How does a protein grip a surface where exposed aromatic and aliphatic side chains lie beside charged ones, bare backbone and a glycine-tipped tail? It has to cover the greasy parts without leaving polar groups stripped of water and short of partners. That is the problem posed by this site on the bacterial molybdopterin synthase sulfur carrier subunit, and the binder here is a nanobody.

The target sequence is: MLRIRFFGSIREQLQTSSIDVEYAGEETVSDLMAKLIEKGERWLILEEQDVLVAVNMTLCGKDAVINSGDELAFFPPVTGG

The starting nanobody is: DVQLVESGGGLVQAGGSLRLSCAASGFTFSDYDMYWGRQAPGKGREWVSGIDAGDDFRAYASSVKGRFTISRDNAKNTLYLQMNNLKPEDTALYYCAKDNYGDPKQPLYWGQGTQVTVSS

Predicted structure:
């Protein structure tokens, strides 16, 4: 199982603060994101915004490796001022 | 109106520590996710750390994890950043930020910043 938390505008758009997802052998964050985006509708925000991601409390790139039991968090993009 | 006022910056030797504070007003602080960012001279703003409204989750940029600790005191409407083992590359203007749920024009509201300068 993976736990996925959503922050800020992402949480608002998805109307949920977290989900638990069965780990199905996704290798990277981007693989997981593609699976979530396939849900369509509100989940397209993950494709529409340049979201930031943390794996196990550390901000990382979308090519970061994930494993069963990991906790992910998606944050709104950082923009200047 | 929303106000975020950062303080606690200064000049410090490498290896030293500082604690930044962000005094929040104009909104219900305990309802909002909060963040720290920083901007070094001539560079773009970098995400440093985030904490959720209920203080159930904290996250850090890899460059600061293990050295910096984000925290919040919802009774005092204050966000903190404890910075230990400071390095010259930590030199930057540090900003706190409030999440602006549902505002497509400004997803984050940023304070004015407090300067941290780390000498070698």

All structures and changes in binding described here come from computation, not measurement. Residues are numbered sequentially along each chain, not by an antibody scheme. Each candidate is made by editing the current lead, the best nanobody so far, and is judged against it.

The binder's Asp33, in CDR1, rests on target Phe7, hydrogen-bonds to the backbone of Gly8 and forms a salt bridge with Arg11. What does Asp33Trp do? It brings a predicted loss, and the candidate cannot be placed on the target with confidence. The bulky, neutral indole probably fits poorly where a small carboxylate pairs with a positive charge.

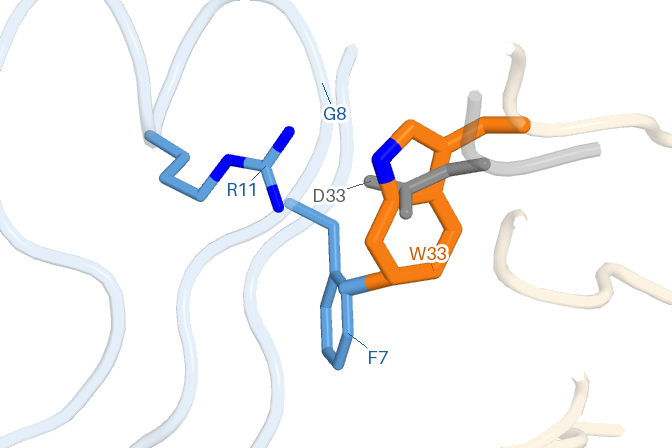
Asp33Trp near target Phe7, Gly8 and Arg11, with the old side chain gray, the new one orange and target residues blue. Throughout, dashed lines are the polar contacts of just the one model drawn; the text follows the consensus of the predictions, so the two can differ.

In CDR2, the binder's Phe57 lies against target Arg5, Phe7, Met57, Glu71 and Ala73, while its Pro104, in CDR3, has no lasting contact. How do Phe57Tyr and Pro104Tyr fare together? The pair gives a predicted gain and becomes the current lead. Tyr57 keeps the ring's packing and adds a hydrogen bond to the backbone of target Met57. Tyr104 packs against and hydrogen-bonds to target Gln13, and its backbone bonds to target Gln49. Meanwhile binder Lys65 leaves target Met57, and binder Tyr101 loses its bond to target Arg11. The new contacts plausibly outweigh the lost ones, but neither edit can be credited alone.

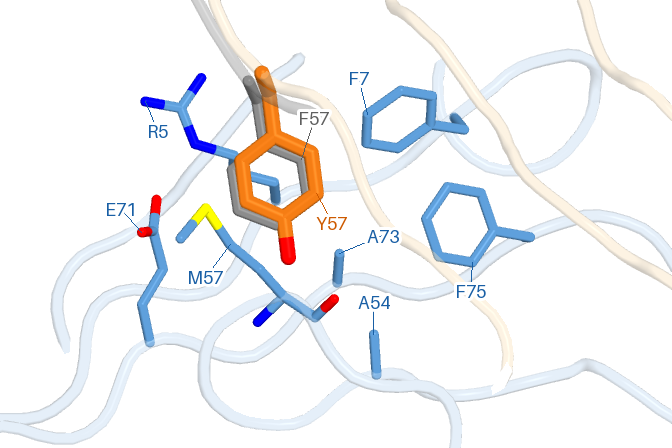
Phe57Tyr among target residues including Arg5, Phe7, Met57, Glu71 and Ala73.

The binder's Tyr101, in CDR3, now leans only on target Glu12. What follows from Tyr101Leu? A predicted gain follows, and the edit is carried forward. Leucine touches target Gly8 as well as Glu12, and binder Tyr35 picks up target Phe7, although binder Asp99 loses its bond to the backbone of target Ser9. A smaller side chain may let the loop settle more comfortably.

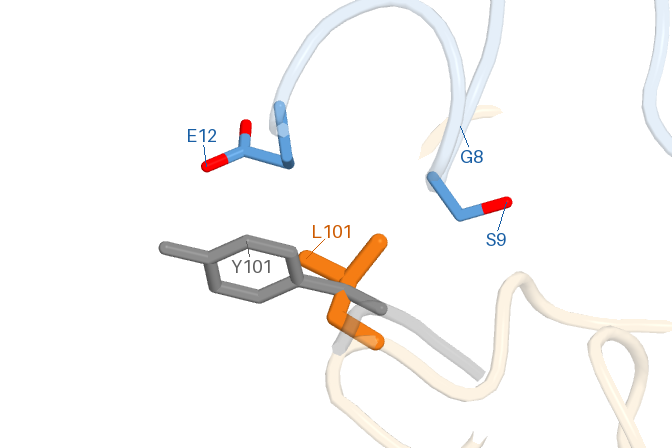
Tyr101Leu beside target Gly8, Ser9 and Glu12.

Asp31, in the binder's CDR1, only grazes target Arg11. Does Asp31Ala make a difference? Predicted binding is about the same, so the current lead stays. Alanine makes no steady contact, which suggests that this peripheral carboxylate contributes little.

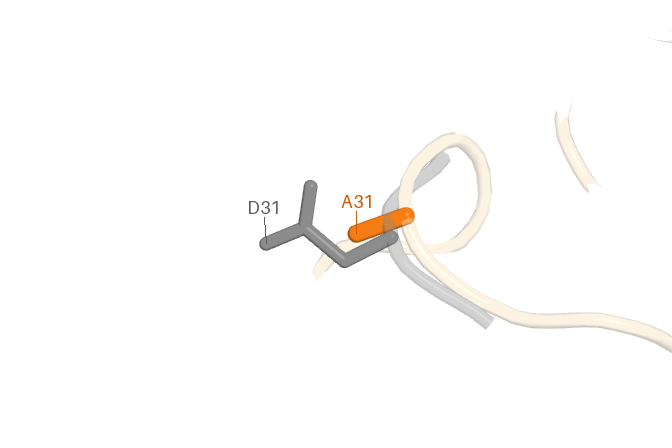
Asp31Ala, with no target residue close enough to be drawn.

The binder's Asp56, in CDR2, brushes target Arg5, and its Leu101 sits against target Gly8 and Glu12. What if Asp56Glu is combined with Leu101Tyr? The result is a predicted loss. Glu56 finds no stable partner, while Tyr101 keeps the packing and hydrogen-bonds to target Arg11, and binder Asp99 gains bonds to the target backbone at Gly8 and Ser9. These added bonds do not explain the outcome. It agrees with the earlier preference for leucine, though this candidate cannot separate its two edits.

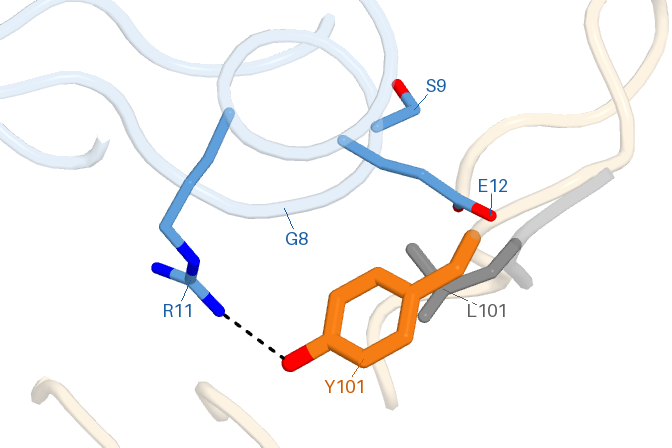
Leu101Tyr with target Gly8, Ser9, Arg11 and Glu12.

Tyr35, in the binder's CDR1, meets the rings of target Phe7 and Phe75. How does Tyr35Ile compare? It comes out as a predicted loss. Ile35 has no steady contact, and binder Pro107 comes away from target Pro76 and Pro77, although binder Asp99 and Tyr104 gain contacts with target Ser9 and Gln13, respectively. Isoleucine is hydrophobic, but probably too short to reach the rings.

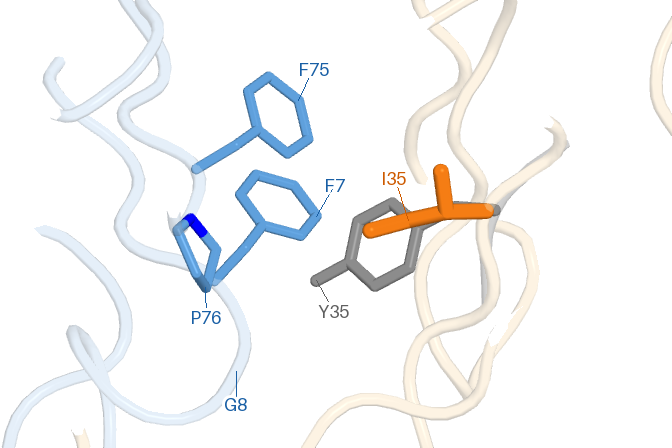
Tyr35Ile near target Phe7, Gly8, Phe75 and Pro76.

Binder Asp33 still engages target Phe7, Gly8 and Arg11, whereas binder Tyr104 now just skims target Gln49. What comes of Asp33Tyr with Tyr104Gln? The predicted loss is large, and no reliable bound arrangement emerges. Removing the salt bridge is a plausible cause, but either edit could contribute.

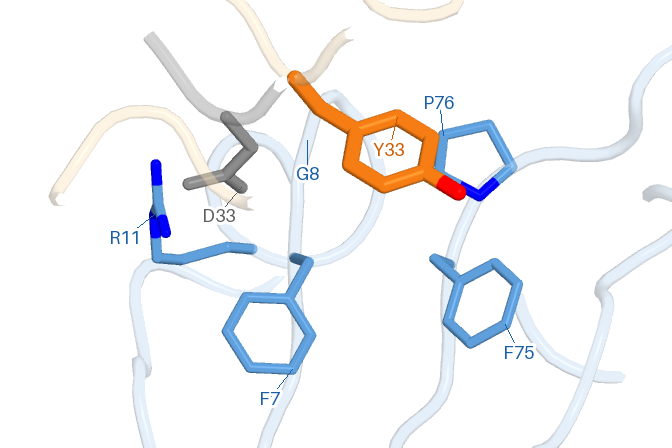
Asp33Tyr with target Phe7, Gly8, Arg11, Phe75 and Pro76.

In CDR3, the binder's Asp99 lies against target Gly8. How does the interface respond to Asp99Tyr? It responds with a large predicted loss. The tyrosine contacts target Gly8 and Ser9 and hydrogen-bonds to Glu12, but binder Leu101 loses its hold on Gly8. The ring may crowd a place where the loop runs close to the target backbone, and the missing charge may matter too.

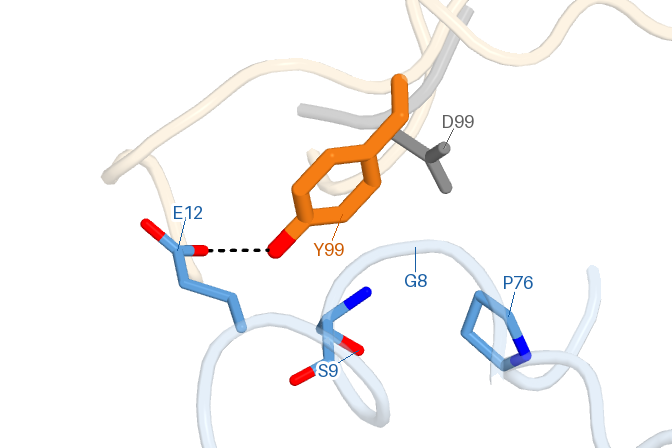
Asp99Tyr beside target Gly8, Ser9, Glu12 and Pro76.

Back at binder Tyr35, which touches target Phe7 and Phe75, what is the effect of Tyr35Ser? A large predicted loss results, with the nanobody's position left uncertain. Serine keeps a hydroxyl but has neither the reach nor the nonpolar surface of tyrosine. Taken with the isoleucine result, this points to the ring as the useful part.

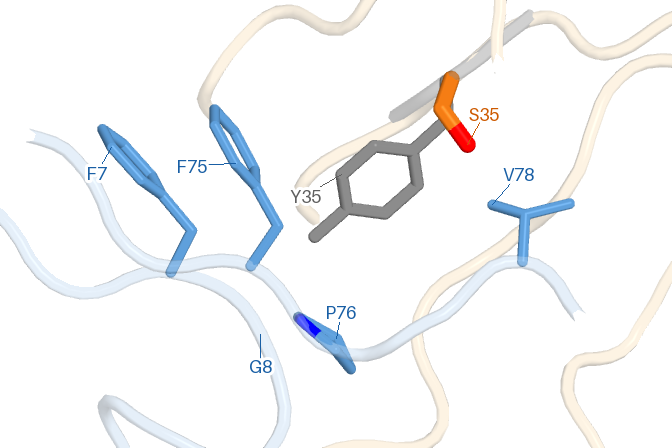
Tyr35Ser near target Phe7, Gly8, Phe75, Pro76 and Val78.

The binder's Tyr57 spans target Arg5, Phe7, Met57, Glu71 and Ala73. Where does Tyr57Thr leave the design? This candidate shows a large predicted loss. Threonine hydrogen-bonds to target Arg5 and still touches it and Phe7, but no longer reaches the rest. Binder Pro107 also parts from target Pro76 and Pro77, while binder Lys65, Asp99 and Tyr104 gain contacts. A new hydrogen bond apparently cannot replace a broad ring lying across the target's strands.

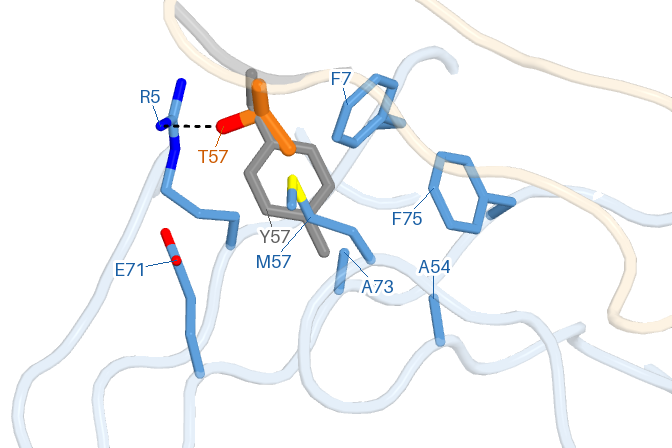
Tyr57Thr among target residues including Arg5, Phe7, Met57, Glu71 and Ala73.

What about Asp56Glu alone, given the binder aspartate's glancing contact with target Arg5? The prediction is essentially unchanged, and the edit is not kept. Glutamate meets Arg5 just as lightly, so extra length seems to buy nothing. This also makes Leu101Tyr the likelier source of the predicted loss when the two are paired.

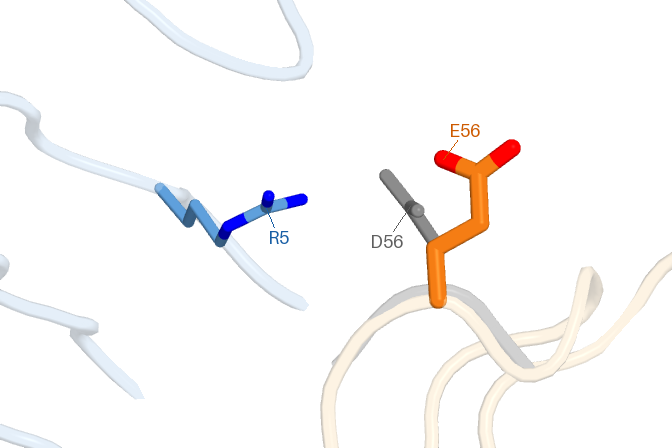
Asp56Glu next to target Arg5.

Ile51, in the binder's CDR2, lies just within reach of target Phe7. Does Ile51Val shift the balance? There is no clear predicted gain or loss, and isoleucine stays. Valine keeps the same faint contact, so the extra carbon probably does little at the interface.

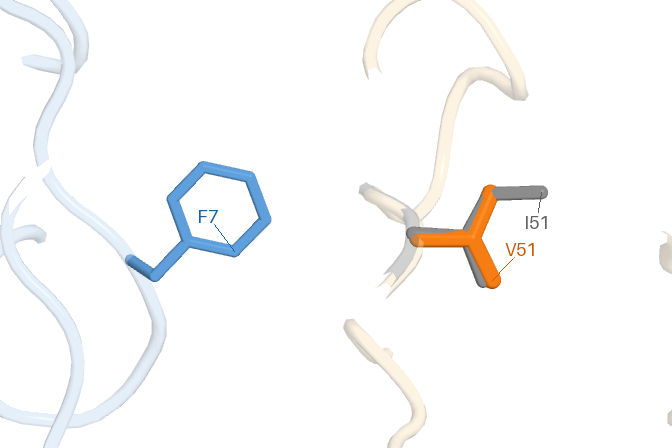
Ile51Val next to target Phe7.

Binder Gln106, in CDR3, has no regular partner on the target, and binder Asp56 still grazes target Arg5. What do Asp56Glu and Gln106Asn do together? They leave predicted binding about level, and neither is adopted. Glu56 remains marginal and Asn106 makes no steady contact. Elsewhere, binder Asp99 bonds to the backbone of target Ser9 and binder Tyr104 to target Gln13, a reminder that extra modelled hydrogen bonds need not mean a better design.

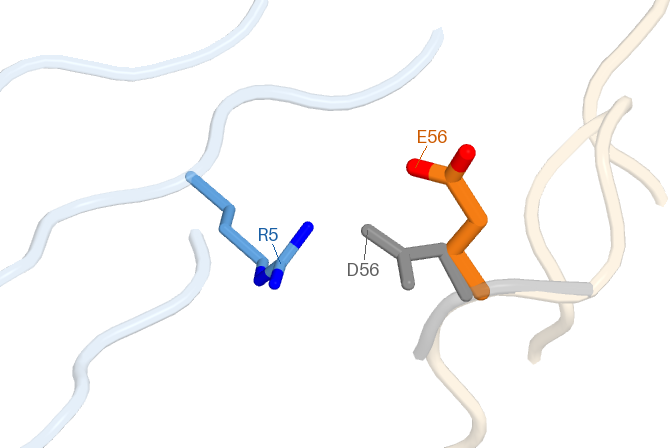
Asp56Glu, one edit of the pair, with target Arg5.

What happens with Asp33Tyr by itself, replacing the binder carboxylate that meets target Phe7, Gly8 and Arg11? The answer is a large predicted loss, with no trustworthy placement on the target. This edit is therefore damaging even without Tyr104Gln. Both aromatic replacements remove the charge and add bulk, so either effect may be responsible.

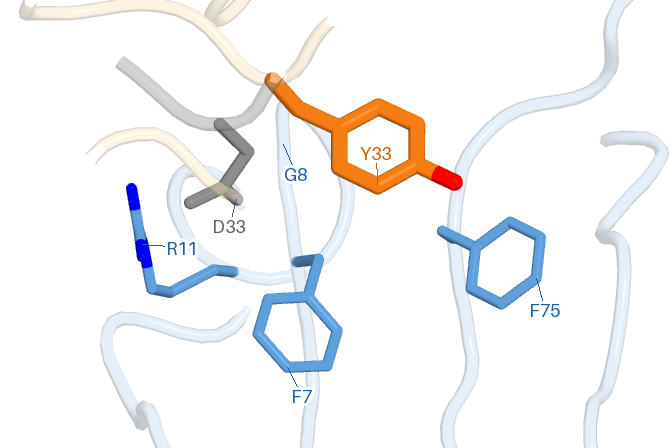
Asp33Tyr near target Phe7, Gly8, Arg11 and Phe75.

The binder's Ala59, in CDR2, touches target Met57 and Phe75. How does Ala59Glu fare? It produces a large predicted loss, and the complex can no longer be modelled confidently. The likely reason is that a longer, charged side chain is forced into a snug nonpolar spot, where shedding water is costly.

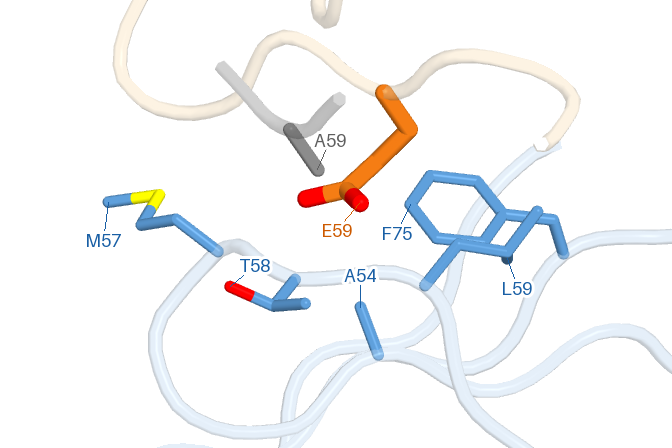
Ala59Glu among target Ala54, Met57, Thr58, Leu59 and Phe75.

Ala53, also in the binder's CDR2, makes no consistent contact with the target. What does Ala53Leu bring? It brings a predicted gain, and this candidate becomes the current lead. Leucine only brushes target Arg11, so the contacts do not really explain the result. It may help shelter the salt bridge between that arginine and binder Asp33.

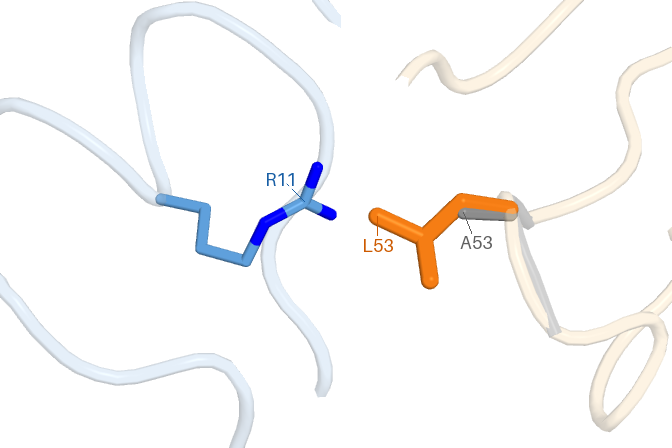
Ala53Leu next to target Arg11.

The best design overall carries Ala53Leu, Phe57Tyr, Tyr101Leu and Pro104Tyr. It shows a large predicted gain over the start, with moderate confidence in the modelled interface.

Its sequence is: DVQLVESGGGLVQAGGSLRLSCAASGFTFSDYDMYWGRQAPGKGREWVSGIDLGDDYRAYASSVKGRFTISRDNAKNTLYLQMNNLKPEDTALYYCAKDNLGDYKQPLYWGQGTQVTVSS

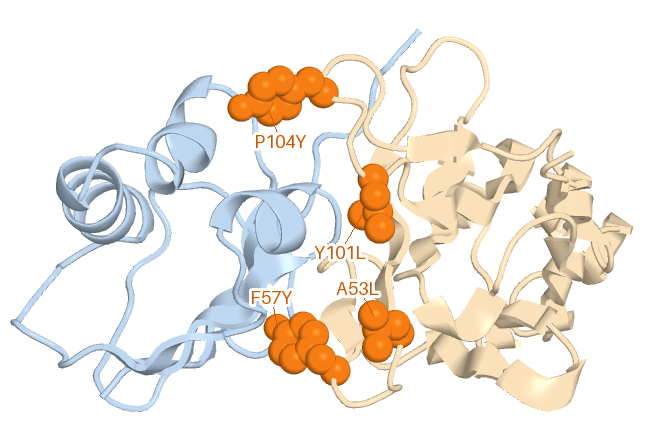
The whole final complex, with the target pale blue, the binder pale orange and side chains that differ from the start as orange spheres.

What, then, does this target want from a binder? The predictions favor aromatic rings at binder positions 35 and 57, both tyrosine here, to cover the surface around target Phe7. They favor aspartate at binder position 33, paired with target Arg11 and the Gly8 backbone, a compact aspartate at 99, and a small alanine at 59 against target Met57 and Phe75. In the binder's loops, leucine is preferred to tyrosine at 101 and to alanine at 53. Binder Tyr104 ends up against target Ile45, though its own contribution is never isolated.

The unedited framework supplies further modelled contacts. Binder Trp47 covers target Leu52, Leu59, Phe75 and Val78, and binder Arg45 and Trp110 also meet that valine. Binder Tyr60 pairs backbone to backbone with target Met57 and Leu59, while binder Lys65 bonds to target Asn56 and Thr58.

The modest edits tried at binder positions 31, 51, 56 and 106 make little predicted difference. What the predictions discourage is putting a large ring in place of the binder's Asp33 or Asp99, shrinking its rings at 35 or 57, or pushing a charge into position 59.